Single edits to a minibinder against a MucBP domain-containing protein

The target was a MucBP domain-containing protein from Bacilli.

Target sequence: PVTVKYQDSEGNQLAEPTVLSGKVGLPYASEAKEIPGWYVVETPDNASGIFSEEAQEVVYVYERSDAAPVTVKYQDSEG

Starting binder sequence: SESPEERNEREMDEVSSLVLAELIEIHLRDGSVTKEDVDRVARRHFREHGVPVKIDAGFIDAMYAAFESRLRAVQRAAQ

The predicted pose of the binder on its target:
């Protein structure tokens, strides 16, 4: 089987994993999930591939999009 | 009844098998199969059977590799 994981750069789960199953030798295709506030850093090399007898893991890594800015002003007066 | 994961497995298996069978037929007729053939045949079958899958370069590469493996097996069986 192929387990498709959706994680941030620290390995935290951002969405439920998807498990793809099929006969050995047939192709599989995975997709990134749309996760509000996050974007895919890069599609993993094995986002699509061929089912094998070995368990396979496809990991989409996300980084935060710039959120709508919250204006926080720090004024440091050196005195 | 069938879970979403079981349906995806069945539909992918069924349509992928149809694609591979046609690619084998193209090889027997023309002596070669290109990735453009894979793209064209895969898009037709997945669209005609209503199976929503992202057909990108990675999936085409995976399907082509599956075709090559199937072709070698067919050729050995014919010896």
């Amino acid at each position: 089987p192929v387990t498709v994981k959706y994680q941030d750069s620290e390995g935290n789960q951002l969405a439920e994993p998807t498990v793809l199953s099929g006969k050995v030798g047939l192709p599989y295709a995975s997709e990134a999930k749309e996760i509000p506030g996050w974007y895919v850093v890069e599609t993993p090399d094995n986002a699509s591939g061929i089912f094998s007898e070995e368990a396979q893991e496809v990991v989409y890594v996300y980084e935060r999009s710039d959120a709508a800015p919250v204006t926080v002003k720090y004024q440091d007066s050196e005195g | 009844s069938e879970s979403p994961e079981e349906r995806n497995e069945r539909e992918m298996d069924e349509v992928s098998s149809l694609v591979l069978a046609e690619l084998i037929e193209i090889h027997l007729r023309d002596g070669s199969v290109t990735k453009e053939d894979v793209d064209r045949v895969a898009r037709r079958h997945f669209r005609e059977h209503g199976v929503p899958v992202k057909i990108d370069a990675g999936f085409i590469d995976a399907m082509y590799a599956a075709f090559e493996s199937r072709l070698r097996a067919v050729q050995r069986a014919a010896q």

All structures and binding outcomes here were computed predictions, not measurements.

The first mutant changed binder Lys54, in a loop, to Tyr, and was a poorer predicted binder than the starting design, which served as the reference. Lys54 had rested against target Glu31, whereas the mutant could not be placed on the target with confidence. A flexible, positive side chain may have suited that acidic neighbour better than an aromatic ring, although no salt bridge had been modelled.

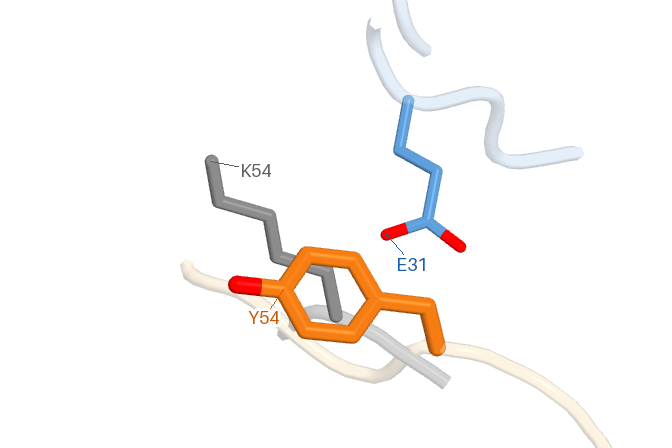
Binder Lys54 to Tyr beside target Glu31, with the old side chain in gray, the new one in orange and the target in blue. Dashes in these pictures mark polar contacts in a single prediction; the text counts only contacts that most of the models share.

Phe59 to Met, in the binder's third helix, was predicted to be deleterious. The phenyl ring had lain against Pro27, Tyr28 and Ala29 on a target strand, and no reliable complex emerged without it. Methionine is also hydrophobic, so the flat, rigid shape of the ring probably mattered.

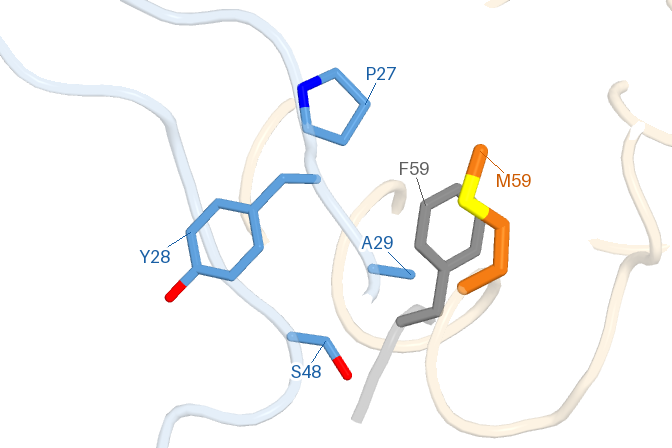
Binder Phe59 to Met, with target Pro27, Tyr28, Ala29 and Ser48.

A turn further along that helix, Ala62 to Tyr reduced predicted binding. The alanine methyl had sat against target Ser48 and Gly49, and the mutant's binding mode was uncertain. Such small target residues let a helix come close, which likely left no room for a phenol ring.

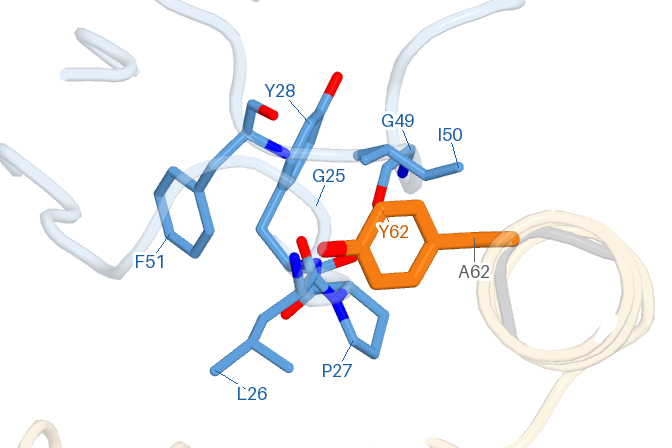
Binder Ala62 to Tyr laid onto the reference pose, with target residues including Pro27, Tyr28, Gly49 and Ile50.

Ser17 to Glu, in the binder's first helix, gave a predicted gain. Serine had only grazed target Leu26, while the longer glutamate packed against it and formed a salt bridge with target Lys23. Hydrogen bonds also appeared from binder Glu9 to the backbone of target Ser21 and from binder Asp13 to the backbone of target Lys23. The added reach and negative charge seem to have seated the helix better along this target loop. Glu17 was carried forward in the new reference.

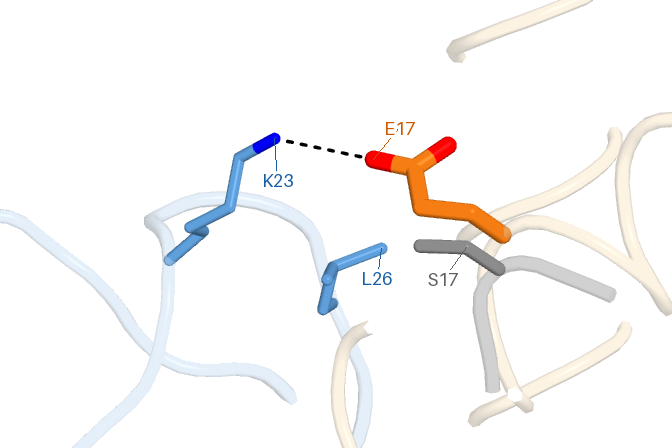
Binder Ser17 to Glu, with target Lys23 and Leu26.

On that background, binder Ala62 to Ile caused a large predicted loss. Alanine had fitted against target Gly49 in the reference, but isoleucine gave no dependable docking. Its side chain branches right beside the backbone and was probably hard to accommodate at such close range.

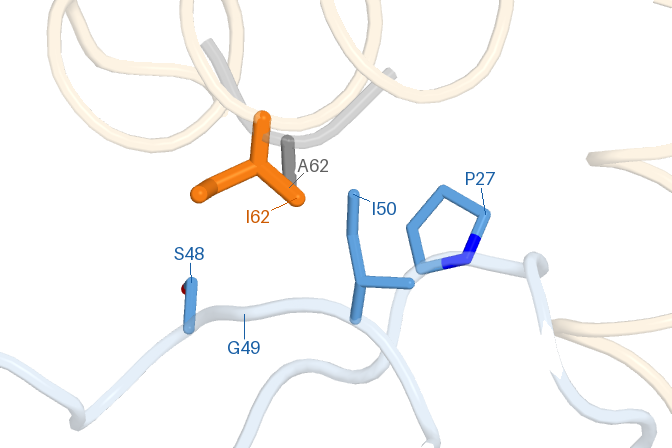
Binder Ala62 to Ile, with target Pro27, Ser48, Gly49 and Ile50.

Changing binder Glu17 to Trp made a far poorer predicted binder. Glutamate had paired with target Lys23 and leaned on target Leu26, and the mutant had no well-defined position on the target. Tryptophan removed the charge and added considerable bulk, either of which could have contributed.

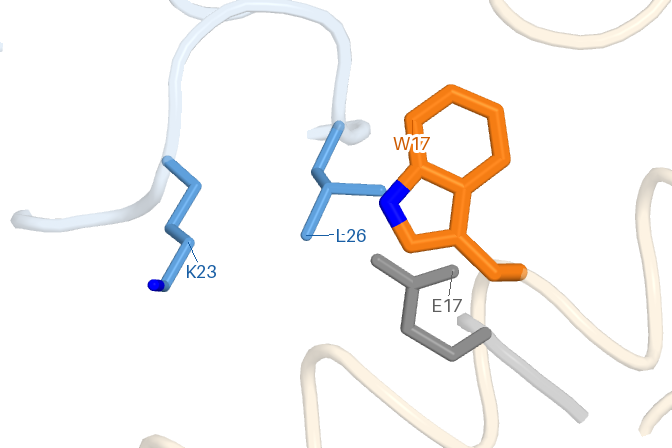
Binder Glu17 to Trp, with target Lys23 and Leu26.

Phe59 to Gln, in the third helix of the binder, was predicted to be strongly deleterious. The ring's packing across target Pro27, Tyr28 and Ala29 gave way to an uncertain complex. A polar amide is a poor cover for a largely nonpolar patch, and together with the methionine result this suggested a preference for an aromatic side chain.

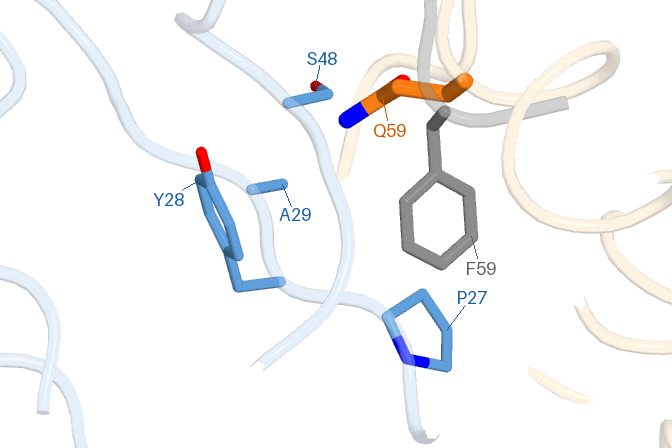
Binder Phe59 to Gln laid onto the reference pose, with target Pro27, Tyr28, Ala29 and Ser48.

The charge reversal of binder Glu17 to Lys reduced predicted binding. Lysine still packed against target Leu26, but it put a positive charge near target Lys23 in place of the salt bridge, and binder Asp13 lost its hydrogen bond to that residue's backbone. Since the packing survived, charge was the likeliest cause.

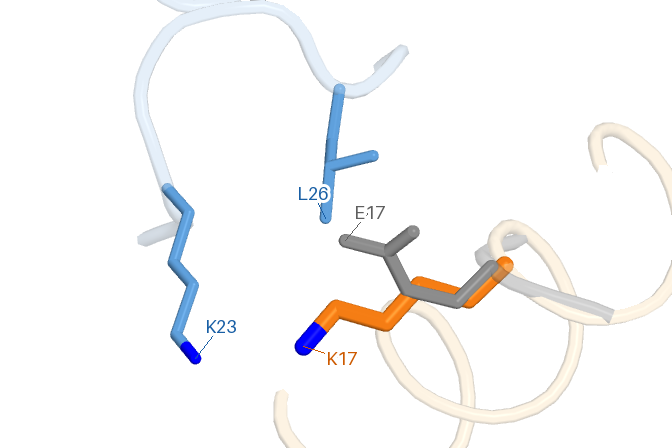
Binder Glu17 to Lys, with target Lys23 and Leu26.

With binder Ala62 changed to Gly, predicted binding was greatly reduced. The edit removed the methyl that had met target Gly49, and no trustworthy arrangement of the two chains was found. Crowding could not explain this result. Glycine may instead have left a gap, or loosened the third helix through its greater backbone freedom.

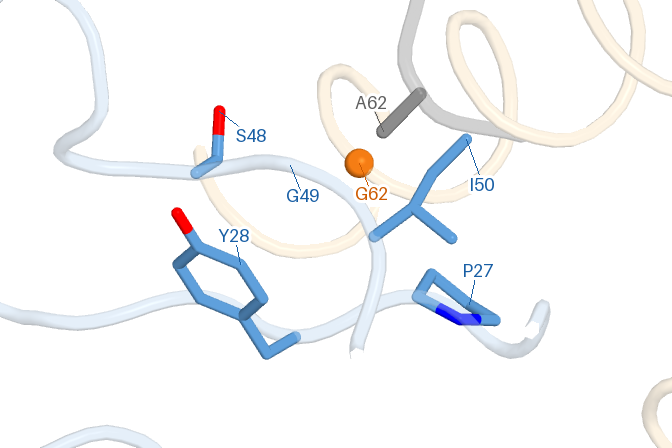
Binder Ala62 to Gly, with target Pro27, Tyr28, Ser48, Gly49 and Ile50.

Binder Glu17 to Gln, which kept the shape but removed the charge, was a predicted loss. Glutamine only brushed target Lys23 and Leu26. Binder Asp13 took over the salt bridge to target Lys23, but both it and binder Glu9 lost their hydrogen bonds to the target backbone. A salt bridge from elsewhere on the helix apparently could not replace the arrangement that Glu17 had supported.

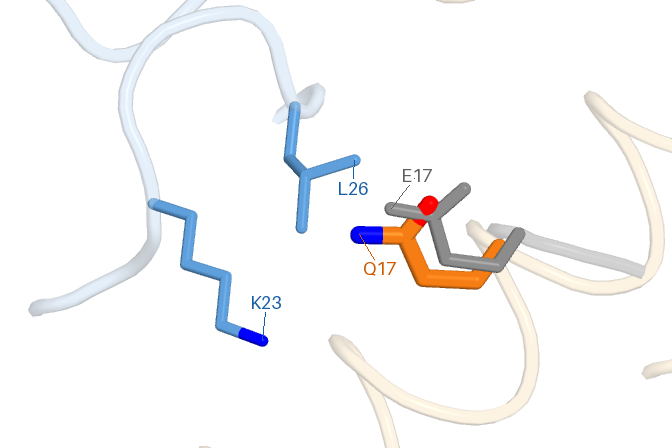
Binder Glu17 to Gln, with target Lys23 and Leu26.

At the same binder position, Glu17 to Ile was predicted to be highly deleterious. Isoleucine might seem a natural partner for target Leu26, but it cannot pair with target Lys23, and the mutant did not dock convincingly. The variants at this site together pointed to a need for negative charge on a long side chain, which hydrophobicity could not replace.

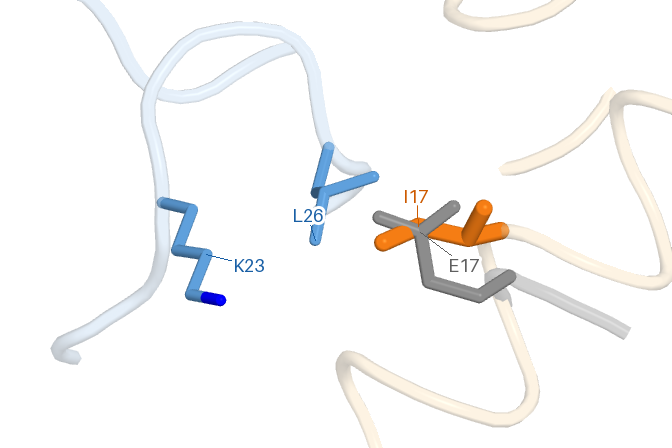
Binder Glu17 to Ile, with target Lys23 and Leu26.

Gly58 to Thr, in the binder's third helix, produced a much poorer predicted binder. Glycine had made only glancing contact with target Ser48, and the threonine mutant could not be positioned reliably. Having no side chain here may have been what allowed the helix to approach the target.

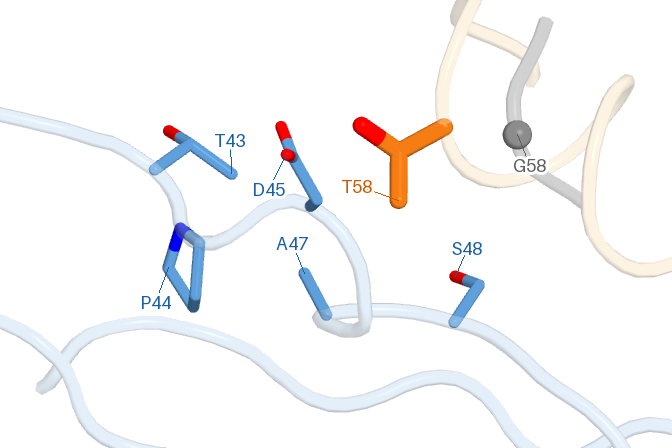
Binder Gly58 to Thr, with target Thr43, Pro44, Asp45, Ala47 and Ser48.

Binder Ala62 to Leu brought a large predicted loss. The close fit against target Gly49 was replaced by a complex too uncertain to interpret. Leucine is comfortable in helices, so its size was the more plausible problem. With tyrosine, isoleucine and glycine also disfavored, the site appeared to suit a methyl group and little more.

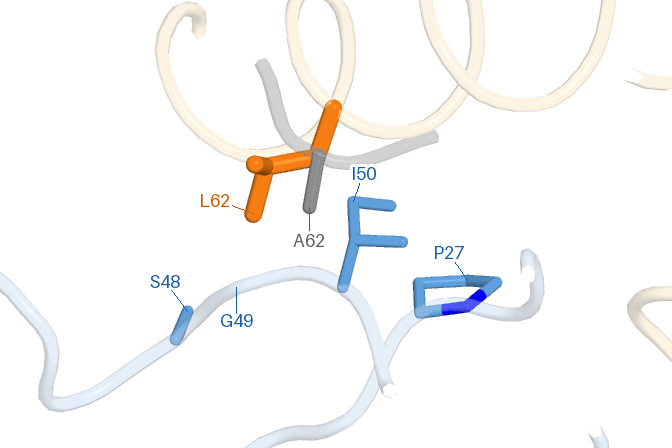
Binder Ala62 to Leu, with target Pro27, Ser48, Gly49 and Ile50.

Glu9 to Leu, in the binder's first helix, was predicted to be neutral. Glutamate had touched target Ser21 and hydrogen bonded to its backbone, while leucine packed against target Leu20 instead. The new hydrophobic contact may have roughly paid for the lost polar one. The reference kept Glu9.

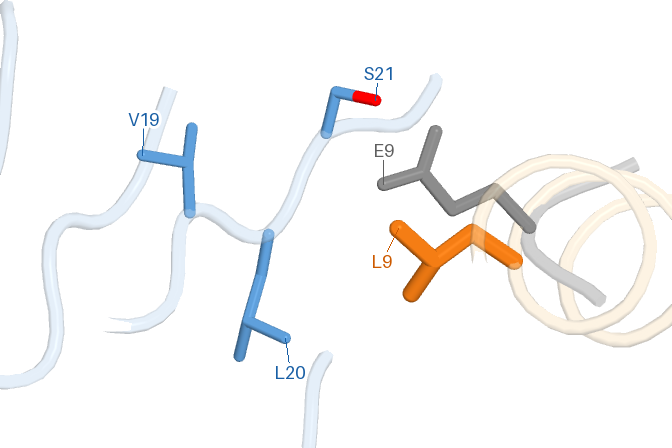
Binder Glu9 to Leu, with target Val19, Leu20 and Ser21.

Changing Arg70 to Ile in the binder's third helix reduced predicted binding. Arginine had just reached target Leu26, and isoleucine made no consistent contact with the target. Losing so light a touch did not readily explain the result.

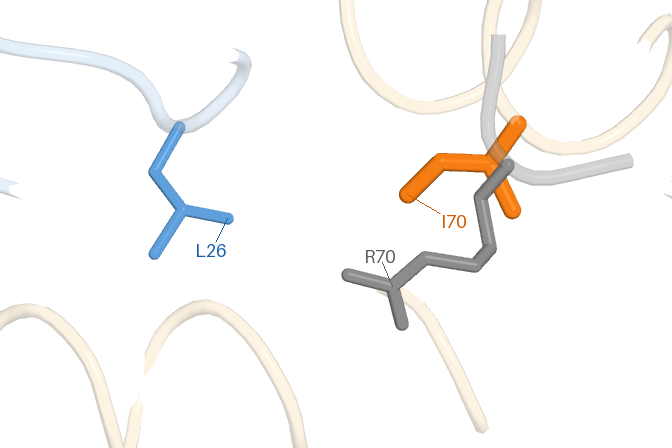
Binder Arg70 to Ile, with target Leu26.

The edit of the binder's own Leu20 to Gln, in its first helix, was predicted to be severely deleterious. This leucine had only skimmed target Leu26, yet the mutant had no credible binding mode. That contact alone did not account for the size of the effect. The leucine may also have helped hold the binder's helices together, a role that a polar side chain would fill poorly.

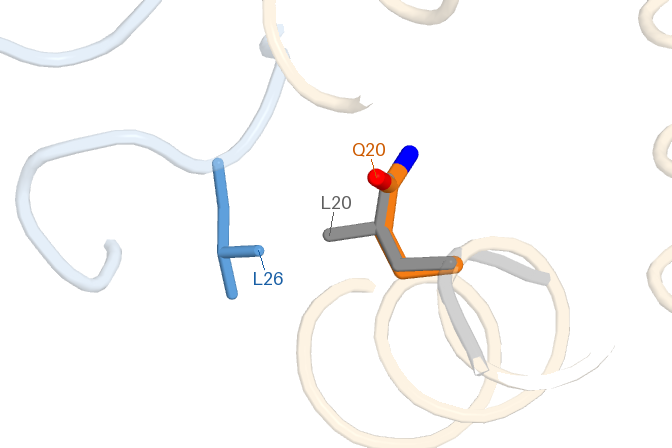
Binder Leu20 to Gln, with target Leu26.

Glu5 to Gln, near the start of the binder's first helix, greatly improved predicted binding. Glutamate had made no lasting contact, whereas glutamine hydrogen bonded to the backbone of Val19 on a target strand. An amide can donate a hydrogen bond as well as accept one, and it is easier to draw out of water than a carboxylate, so it plausibly made a better partner for exposed backbone. Gln5 joined Glu17 in the reference.

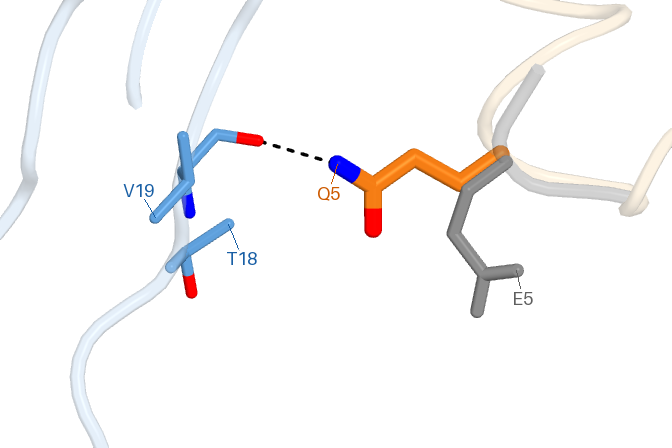
Binder Glu5 to Gln, with target Thr18 and Val19.

Ser69 to Ile, in the binder's third helix, was predicted to be beneficial. Serine had not engaged the target consistently, and isoleucine made light contact with target Ile50. That contact was a thin explanation alone, although a little more hydrophobic cover at the edge of the interface may have helped. The mutant became the reference, now carrying Gln5, Glu17 and Ile69.

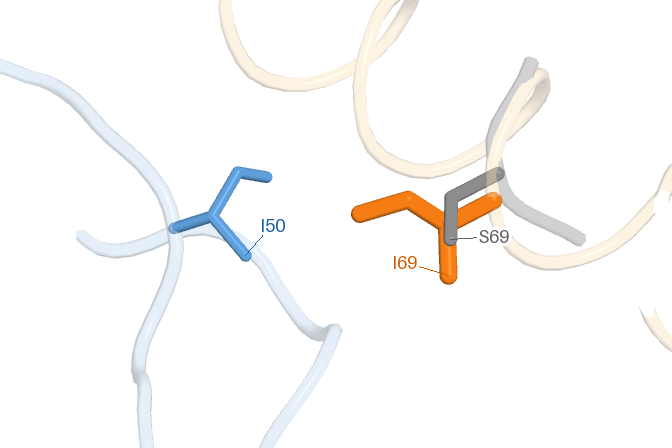
Binder Ser69 to Ile, with target Ile50.

Binder Glu9 to Ile gave a far poorer predicted binder than this reference. Like glutamate, isoleucine packed against target Leu20 and Ser21, but it could not keep the hydrogen bond to the Ser21 backbone. The loss came despite new packing of binder Met12 and Phe59 against target Tyr28, and of binder Lys54 against target Glu31. Leucine had given up the same hydrogen bond with no clear predicted cost, so that bond was unlikely to be the whole reason. Isoleucine's branching may have suited the helix less well, or the position may have become less tolerant once Gln5 and Ile69 were present.

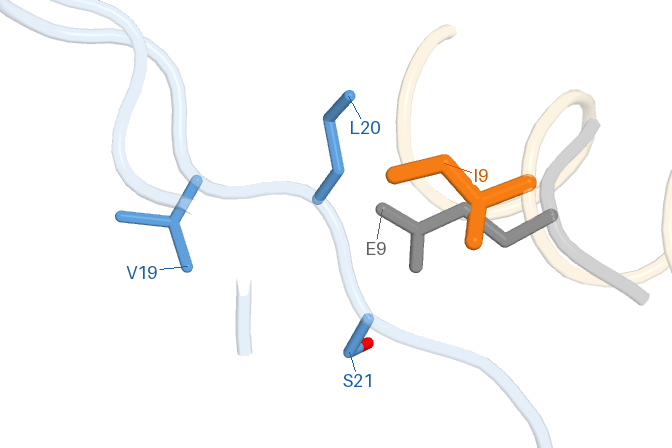
Binder Glu9 to Ile, with target Val19, Leu20 and Ser21.

The best design overall combined Glu5 to Gln, Ser17 to Glu and Ser69 to Ile. It was a far better predicted binder than the start, and its interface was modelled with confidence.

Final binder sequence: SESPQERNEREMDEVSELVLAELIEIHLRDGSVTKEDVDRVARRHFREHGVPVKIDAGFIDAMYAAFEIRLRAVQRAAQ

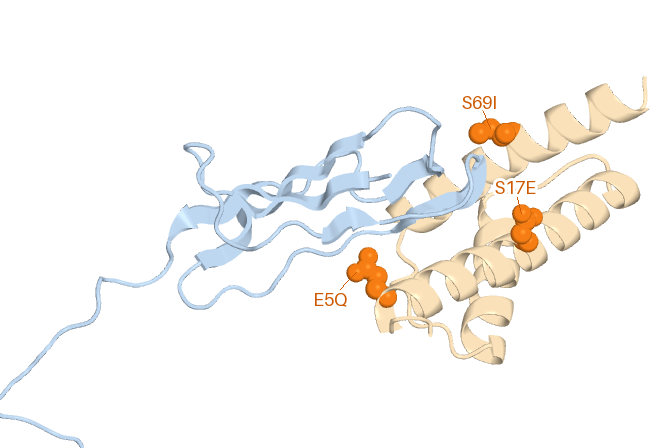
The whole final complex, with the target in pale blue, the binder in pale orange and the side chains that differ from the start as orange spheres.

For this target, the predictions favored a first helix that offered polar side chains to exposed backbone. In the final complex, binder Gln5, Glu9 and Asp13 hydrogen bonded to the backbone of target Val19, Ser21 and Lys23, respectively. Binder position 5 preferred the amide to the acid, and position 9 tolerated leucine in an earlier reference. Glutamate was the best residue tried at binder position 17. It kept its packing against target Leu26, but its salt bridge to target Lys23 was not among the final contacts, so that pairing may have been only part of its value.

Around target Pro27 and the strand from Ser48 to Ile50, the predictions favored close nonpolar packing. On the binder, that meant an aromatic ring at position 59, glycine at 58, alanine at 62 and isoleucine over serine at 69. Binder Ser16 and Met63 also lay against target Pro27, and binder Ala65 against target Ile50, although none of these was varied.

The binder edits to avoid, according to the predictions, were larger or smaller replacements for Ala62, added bulk at Gly58, loss of the Phe59 ring, neutral or positive residues in place of Glu17, and isoleucine at position 9. Binder Leu20, Lys54 and Arg70 were also better left alone, on the evidence of one substitution each, even though their modelled contacts with the target were modest.